# Mutating a nanobody against a Bacteroidota GTP-binding protein

The target is a GTP-binding protein from Bacteroidota, possibly a single domain of it: MENHILINEFPEFSEKISDLKQTDNHFKKLFNDYDEVNGKIKHYEAGEQNHTTDEFLTELRKIRLHLKDEIYEYLKTQP

The starting nanobody, numbered sequentially along the chain: QVQLQESGGGLVQAGGSLRLSCKASGIDSSDHPMTWYRQAPGKERELVALITPLGETATVDSVKGRFTISRDNVQNTVYLEMNNLKPEDTAVYYCNASNRALGLDYWGQGTQVTVSS

Here is the predicted structure of the unmutated complex.
């Protein structure tokens, strides 16, 4: 089970992430969406693994990846 | 004041279809992940489907291909279209919006779905 805490995904932006979480409403929204989806992934990964959850987790992981990409693009446009 | 109001439940024969609605007020359903849950008697509440602000969806494997979550941003309403219903789908279905960072967790009152064999 990997830890996908957002700051760990973008260590080069750690200070910017900490600042934007406090000051930028759009970033707060993206961060919260990522955190909600990542939390659900961690919940289902921690339960008993079986074939009835494989496609669900795949869908959630794709959503997390999309949110990660959106966050990255946003971080690149910020001073 | 945030309210989520579910509707569309009822009694249906196995193989039938229902469309559940979750009308949101006081909150914009396109600003949060929105989730349908269900709870059968004596069981824990379980996630059924999720839709994100970007319109991406995830559906649990037990209902995949039978249930579809969607959102109408003009009506501020989230839907759960349920097809090929089975007796094991019998439950109270709940709509949820949560925001962990703000400590917010909003639930509707639930709508009963009963599938007879």
């Amino acid at each position: 089970m990997e830890n996908h805490i957002l700051i760990n995904e973008f260590p080069e932006f750690s200070e910017k992430i900490s600042d934007l979480k406090q000051t930028d409403n759009h970033f707060k929204k993206l961060f919260n969406d990522y955190d909600e989806v990542n939390g659900k992934i961690k919940h289902y990964e921690a339960g008993e693994q079986n074939h009835t959850t494989d496609e669900f987790l795949t869908e959630l992981r794709k959503i997390r990846l999309h949110l990660k990409d959106e966050i990255y693009e946003y971080l690149k446009t910020q001073p | 004041q945030v309210q989520l109001q579910e509707s569309g439940g009822g009694l249906v024969q196995a193989g039938g279809s229902l469309r559940l609605s979750c009308k949101a007020s006081g909150i914009d359903s396109s600003d949060h992940p929105m989730t349908w849950y269900r709870q059968a008697p004596g069981k824990e509440r379980e996630l059924v489907a999720l839709i994100t602000p970007l319109g991406e969806t995830a559906t649990v494997d037990s209902v995949k291909g039978r249930f579809t979550i969607s959102r109408d941003n003009v009506q501020n309403t989230v839907y759960l279209e349920m097809n090929n219903l089975k007796p094991e789908d019998t439950a109270v279905y709940y709509c949820n919006a949560s925001n962990r960072a703000l400590g917010l967790d909003y639930w509707g009152q639930g709508t009963q779905v009963t599938v007879s064999s």

All structures and binding outcomes here are computed, not measured.

## CDR2 and the target's I63–E70 stretch

Design 1, L54V+E56L, is predicted to impair binding, so the starting nanobody remains the reference, the best design so far. In CDR2, L54 rests against target H66, whereas the shorter valine only grazes target E70. L56 covers target I63 and H66 much as glutamate did. Binder A58 and R100 also lose contacts, and neither mutation can be singled out.

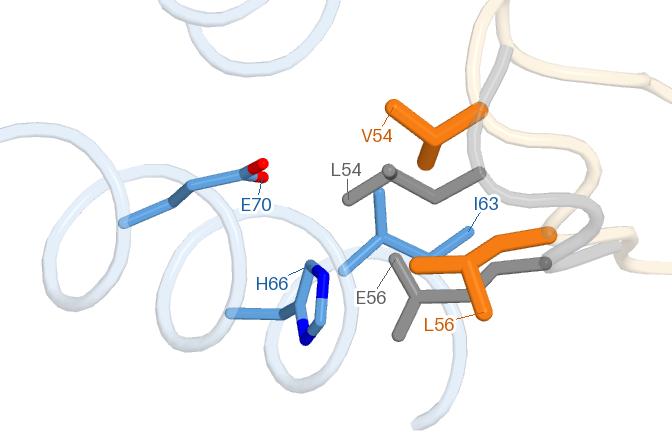
L54V+E56L near target I63, H66 and E70, with old side chains in gray, new ones in orange and target residues in blue. Throughout, dashed lines are the polar contacts of just the one model drawn; some don't hold up in repeat predictions, and the text doesn't count them.

## CDR1 and CDR3

Design 2, S30D+A101L, is expected to enhance affinity and becomes the reference. In CDR3, A101 hardly reaches target N32, while leucine lies against both F31 and N32. CDR1 position 30 has no stable contact before or after. Extra buried surface at 101 is a plausible cause, though the mutations are not tested separately.

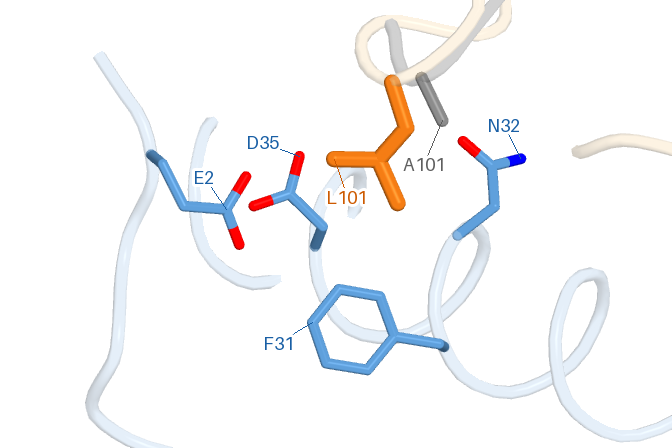
A101L beside target F31, N32 and D35.

## CDR2 and its neighbors

Design 3, L50D+L54I, scores far below the reference. Beforehand, CDR2's L50 leans on target K40 and L54 skims target L67 and E70. The mutant cannot be placed reliably on the target, so there are no new contacts to explain the drop.

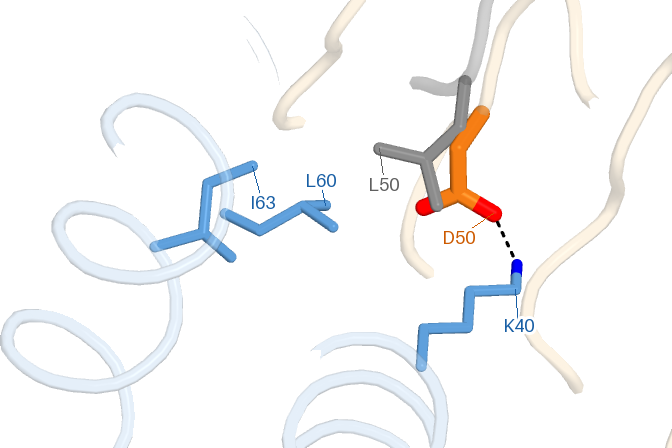
L50D with target K40, L60 and I63.

With design 4, P53A+L54V, predicted affinity is much higher, and both mutations are kept. P53 sat against target D33. Now A53 touches target K29, and the backbones of A53 and V54 both hydrogen-bond to D33. Binder D30 gains a salt bridge to target K29, while binder T52 trades target I63 for D33.

Proline lacks a backbone NH and restricts loop shape, so removing it may let CDR2 offer its amides to the carboxylate. Valine's share is unresolved.

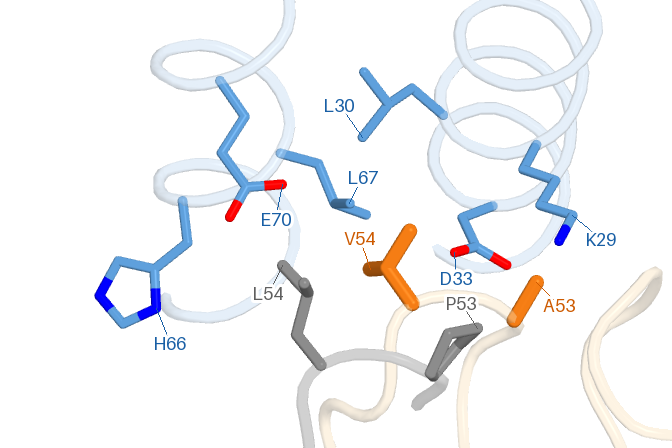
P53A+L54V around target K29, L30 and D33.

Design 5, D31E+E56L, leaves predicted affinity about the same and is not kept. In CDR1, the longer E31 loses aspartate's salt bridge to target K29. L56 retains target I63 and adds L67, a natural partner for leucine. The changes may offset each other, or both may matter little.

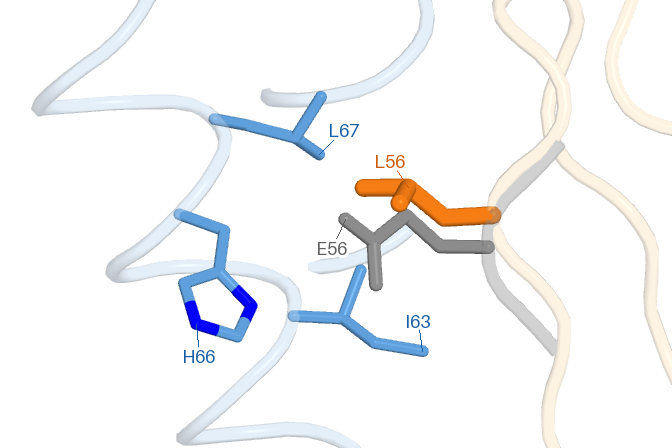
E56L facing target I63, H66 and L67.

Design 6, L50Y+A58L, is predicted to destabilize the complex. L50 only brushes target F56 and L60, while tyrosine reaches V37 and K40. Further along CDR2, L58 keeps alanine's contacts with target F56 and E59 and adds L60 and I63. However, binder T59 and D61 lose hydrogen bonds to that helix, suggesting that the added bulk disturbs the neighboring fit.

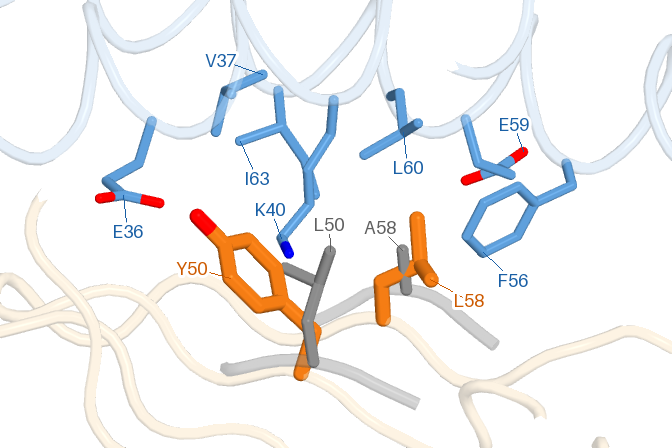
L50Y+A58L with target V37, K40, F56, E59, L60 and I63.

Design 7, A58S+N99L, is expected to reduce affinity sharply. S58 exchanges alanine's packing against target F56 and E59 for a hydrogen bond to E59. In CDR3, N99 touched target N32 and bonded through its backbone to E36, but leucine finds no lasting partner. Binder D31 also loses its salt bridge. Either mutation could be responsible.

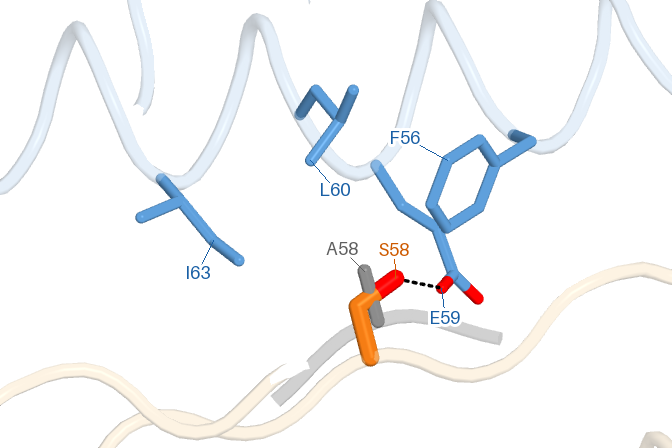
A58S next to target F56 and E59.

For design 8, A53R+L101I, predicted affinity is much lower. R53 preserves alanine's contacts and adds salt bridges to target D33 and E70. I101 keeps target F31 and N32 but loses N3. Elsewhere, binder D30 gives up its salt bridge, and T52 and A58 lose packing. The new charge pairs may not repay the cost of fitting and desolvating an arginine.

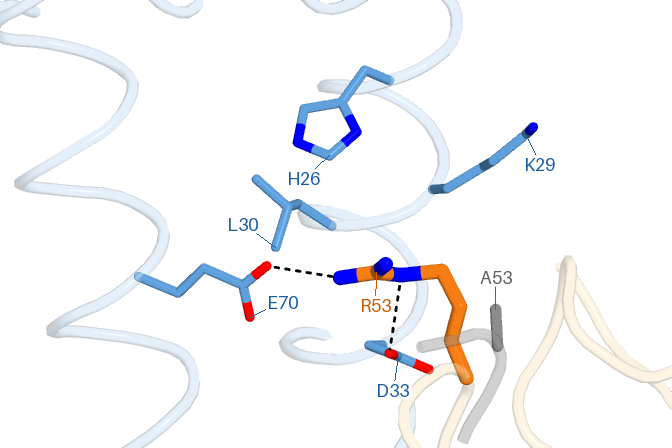
A53R among target K29, D33 and E70.

## CDR1 and CDR3 along the target's K29–K40 helix

Design 9, D31G+L101N, scores about level with the reference, which stays. G31 replaces the salt bridge to target K29 with a backbone hydrogen bond to N32. N101 leaves leucine's patch of target N3, F31 and N32 to touch D35 and bond to it through the backbone. These polar contacts may compensate for the losses.

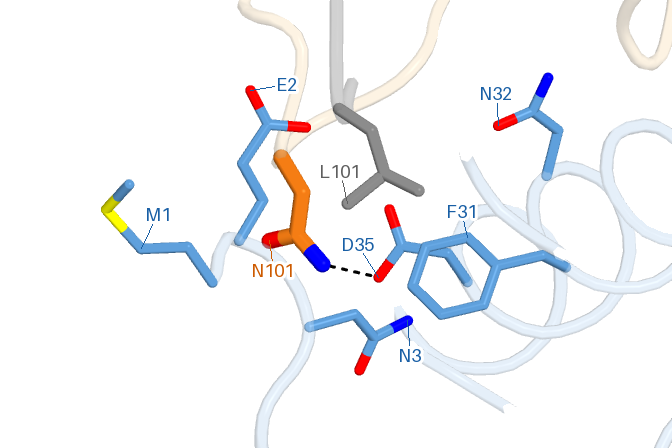
L101N near target N3, F31, N32 and D35.

Design 10, T35Y+L101I, is predicted to leave binding essentially unchanged and is not carried forward. CDR1's T35 had no consistent contact, whereas tyrosine hydrogen-bonds to target E36 and lies against K40. Binder S98 loses its own bond to E36, so this may be a simple exchange. I101 keeps target F31, swapping N3 and N32 for D35. Its tolerance here points toward A53R as the problem in design 8.

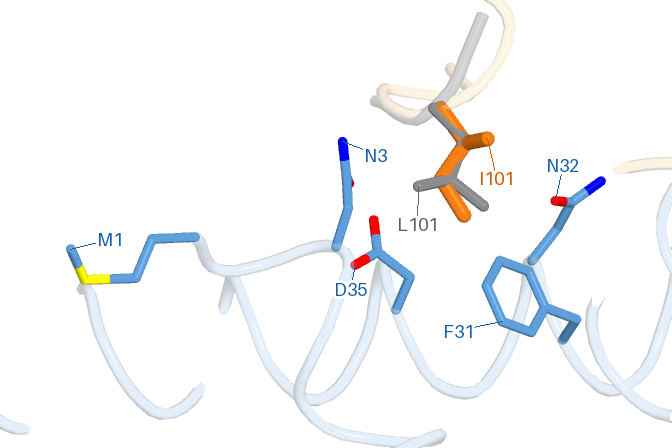
L101I alongside target F31, N32 and D35.

## The CDRs across the target's helices

Design 11, D30T+A58R, is predicted to destabilize the complex greatly. T30 holds target K29 by hydrogen bonds in place of a salt bridge. R58 keeps target F56, reaches I63 and pairs with E59, but binder E56, T59 and D61 all lose contacts on that helix. Leucine, serine and arginine at 58 have each appeared in lower-scoring designs, suggesting a preference for a small nonpolar residue, although each had a companion mutation.

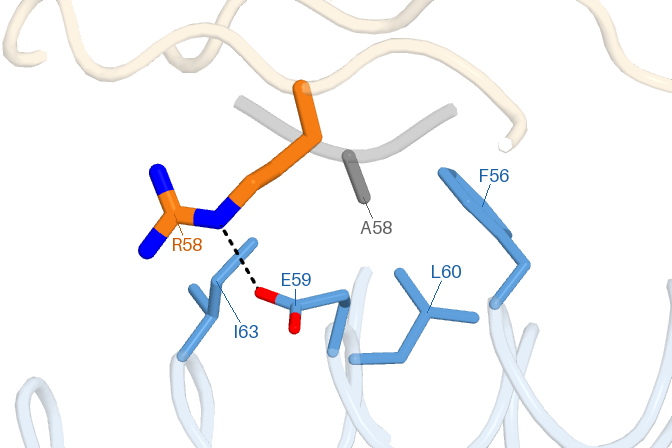
A58R with target F56, E59 and I63.

Predicted affinity hardly moves with design 12, T52Y+S98G, and the reference stands. In CDR2, tyrosine extends threonine's contact with target D33 to E36, V37 and I63. In CDR3, glycine removes the hydroxyl that bonded to target E36, and binder D30's salt bridge disappears too. Broader packing may balance the lost polar interactions.

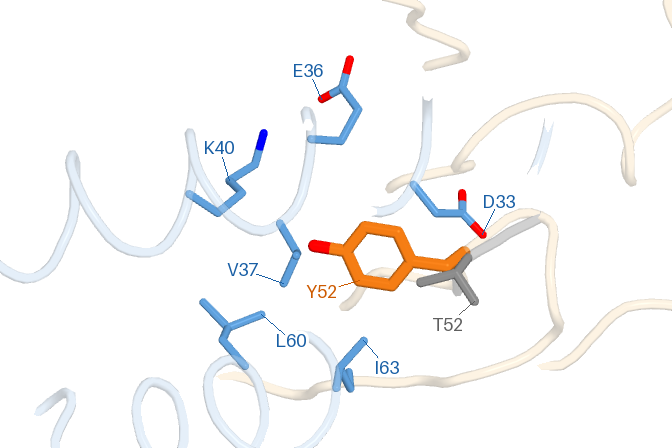
T52Y amid target D33, E36, V37 and I63.

Design 13, S29V+P33L, is predicted to improve binding and becomes the reference. The CDR1 contacts do not explain why: position 29 still has no stable partner, and L33 rests on target E36 as proline did. The gains appear in CDR3, where the R100 and L101 backbones bond to target N32 and R100 settles against D35. The benefit may therefore be indirect, through loop positioning.

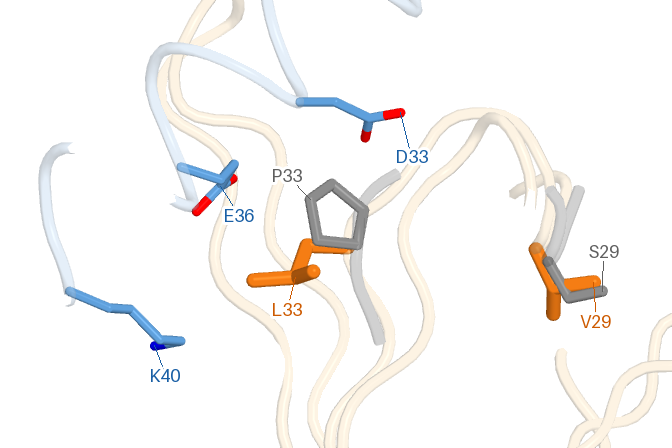
S29V+P33L with target D33, E36 and K40.

Design 14 repeats D31E+E56L on the new reference, again scores about the same, and is not kept. E31 loses the salt bridge and only grazes target K29 and N32. L56 removes a negative charge near target E70 and spreads from I63 onto H66 and L67. That sounds favorable, yet the pair brings no net predicted benefit.

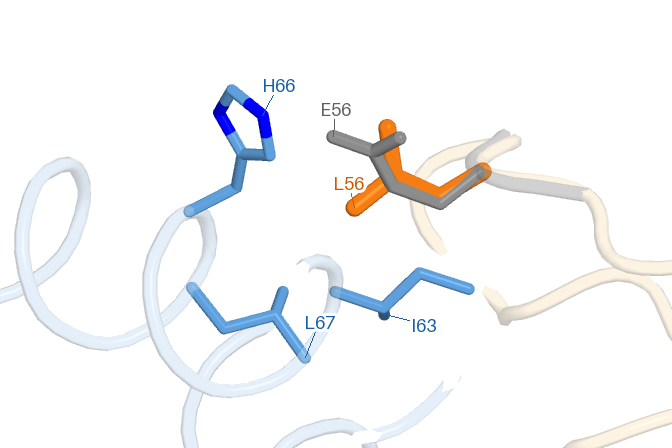
E56L beside target I63, H66 and L67.

Design 15, T52K+V54I, is expected to reduce affinity substantially. K52 keeps threonine's contact with target D33 and reaches the hydrophobic I63 and L67, but forms no salt bridge. I54 reproduces valine's contacts with target K29, L30 and D33. Binder D31, E56 and A58 all lose interactions. Since bulky tyrosine was tolerated at 52, an unpaired charge is a plausible culprit, though isoleucine may contribute.

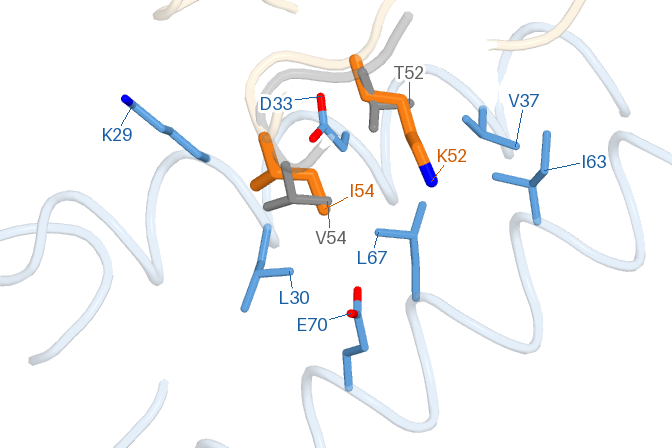
T52K+V54I near target K29, L30, D33, I63 and L67.

Design 16, D30S+R100K, has little effect on predicted affinity and is not adopted. S30 loses the salt bridge to target K29. K100 loses arginine's bridge to target D35 but retains the backbone hydrogen bonds to N32 and E36. Those salt bridges appear dispensable here, perhaps because binder D31 still pairs with K29 and the CDR3 backbone stays engaged.

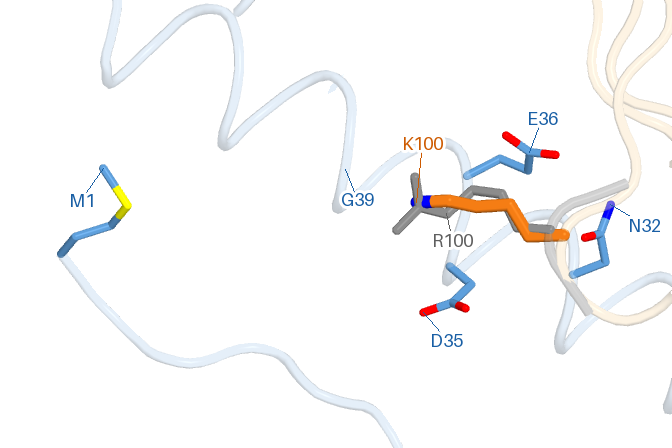
R100K by target N32, D35 and E36.

## The whole interface

The best design overall is design 13, which carries S29V+S30D+P33L+P53A+L54V+A101L and has a confidently modelled interface, with predicted affinity far higher than at the start.

Its sequence: QVQLQESGGGLVQAGGSLRLSCKASGIDVDDHLMTWYRQAPGKERELVALITAVGETATVDSVKGRFTISRDNVQNTVYLEMNNLKPEDTAVYYCNASNRLLGLDYWGQGTQVTVSS

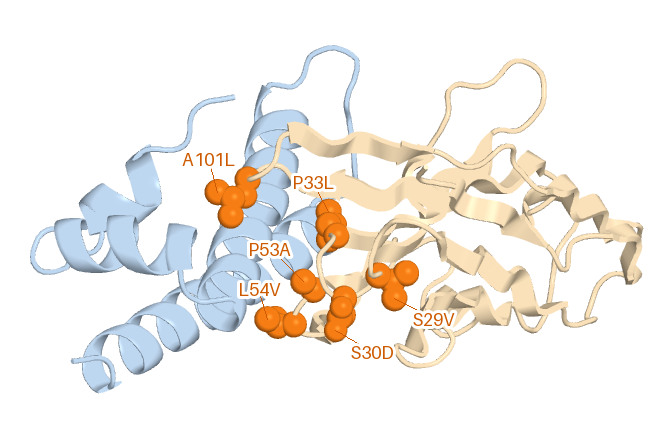
The final complex, with the target pale blue, the nanobody pale orange and the mutated side chains as orange spheres.

The predictions favor a binder that presents its backbone to the target's K29–K40 helix. Binder positions 53 and 54 bond to target D33, with compact alanine and valine the best combination tried, while positions 99–101 bond to target N32 and E36. Leucine suits binder 33 and 101, though 101 tolerates alternatives. Aspartates at binder 30 and 31 complement target K29, but either bridge can be lost in designs that score about the same.

On the other helix, binder L47, A58 and V60 supply nonpolar contacts to target F56, and binder K64 pairs with target E59. The predictions favor keeping alanine at 58, leucine at 50 and asparagine at 99, and avoiding long, positively charged side chains at 52, 53 and 58, even with target acids nearby. Because the mutations come in pairs, each of these preferences is an inference. Added contacts often fail to raise predicted affinity when the surrounding ones are disturbed.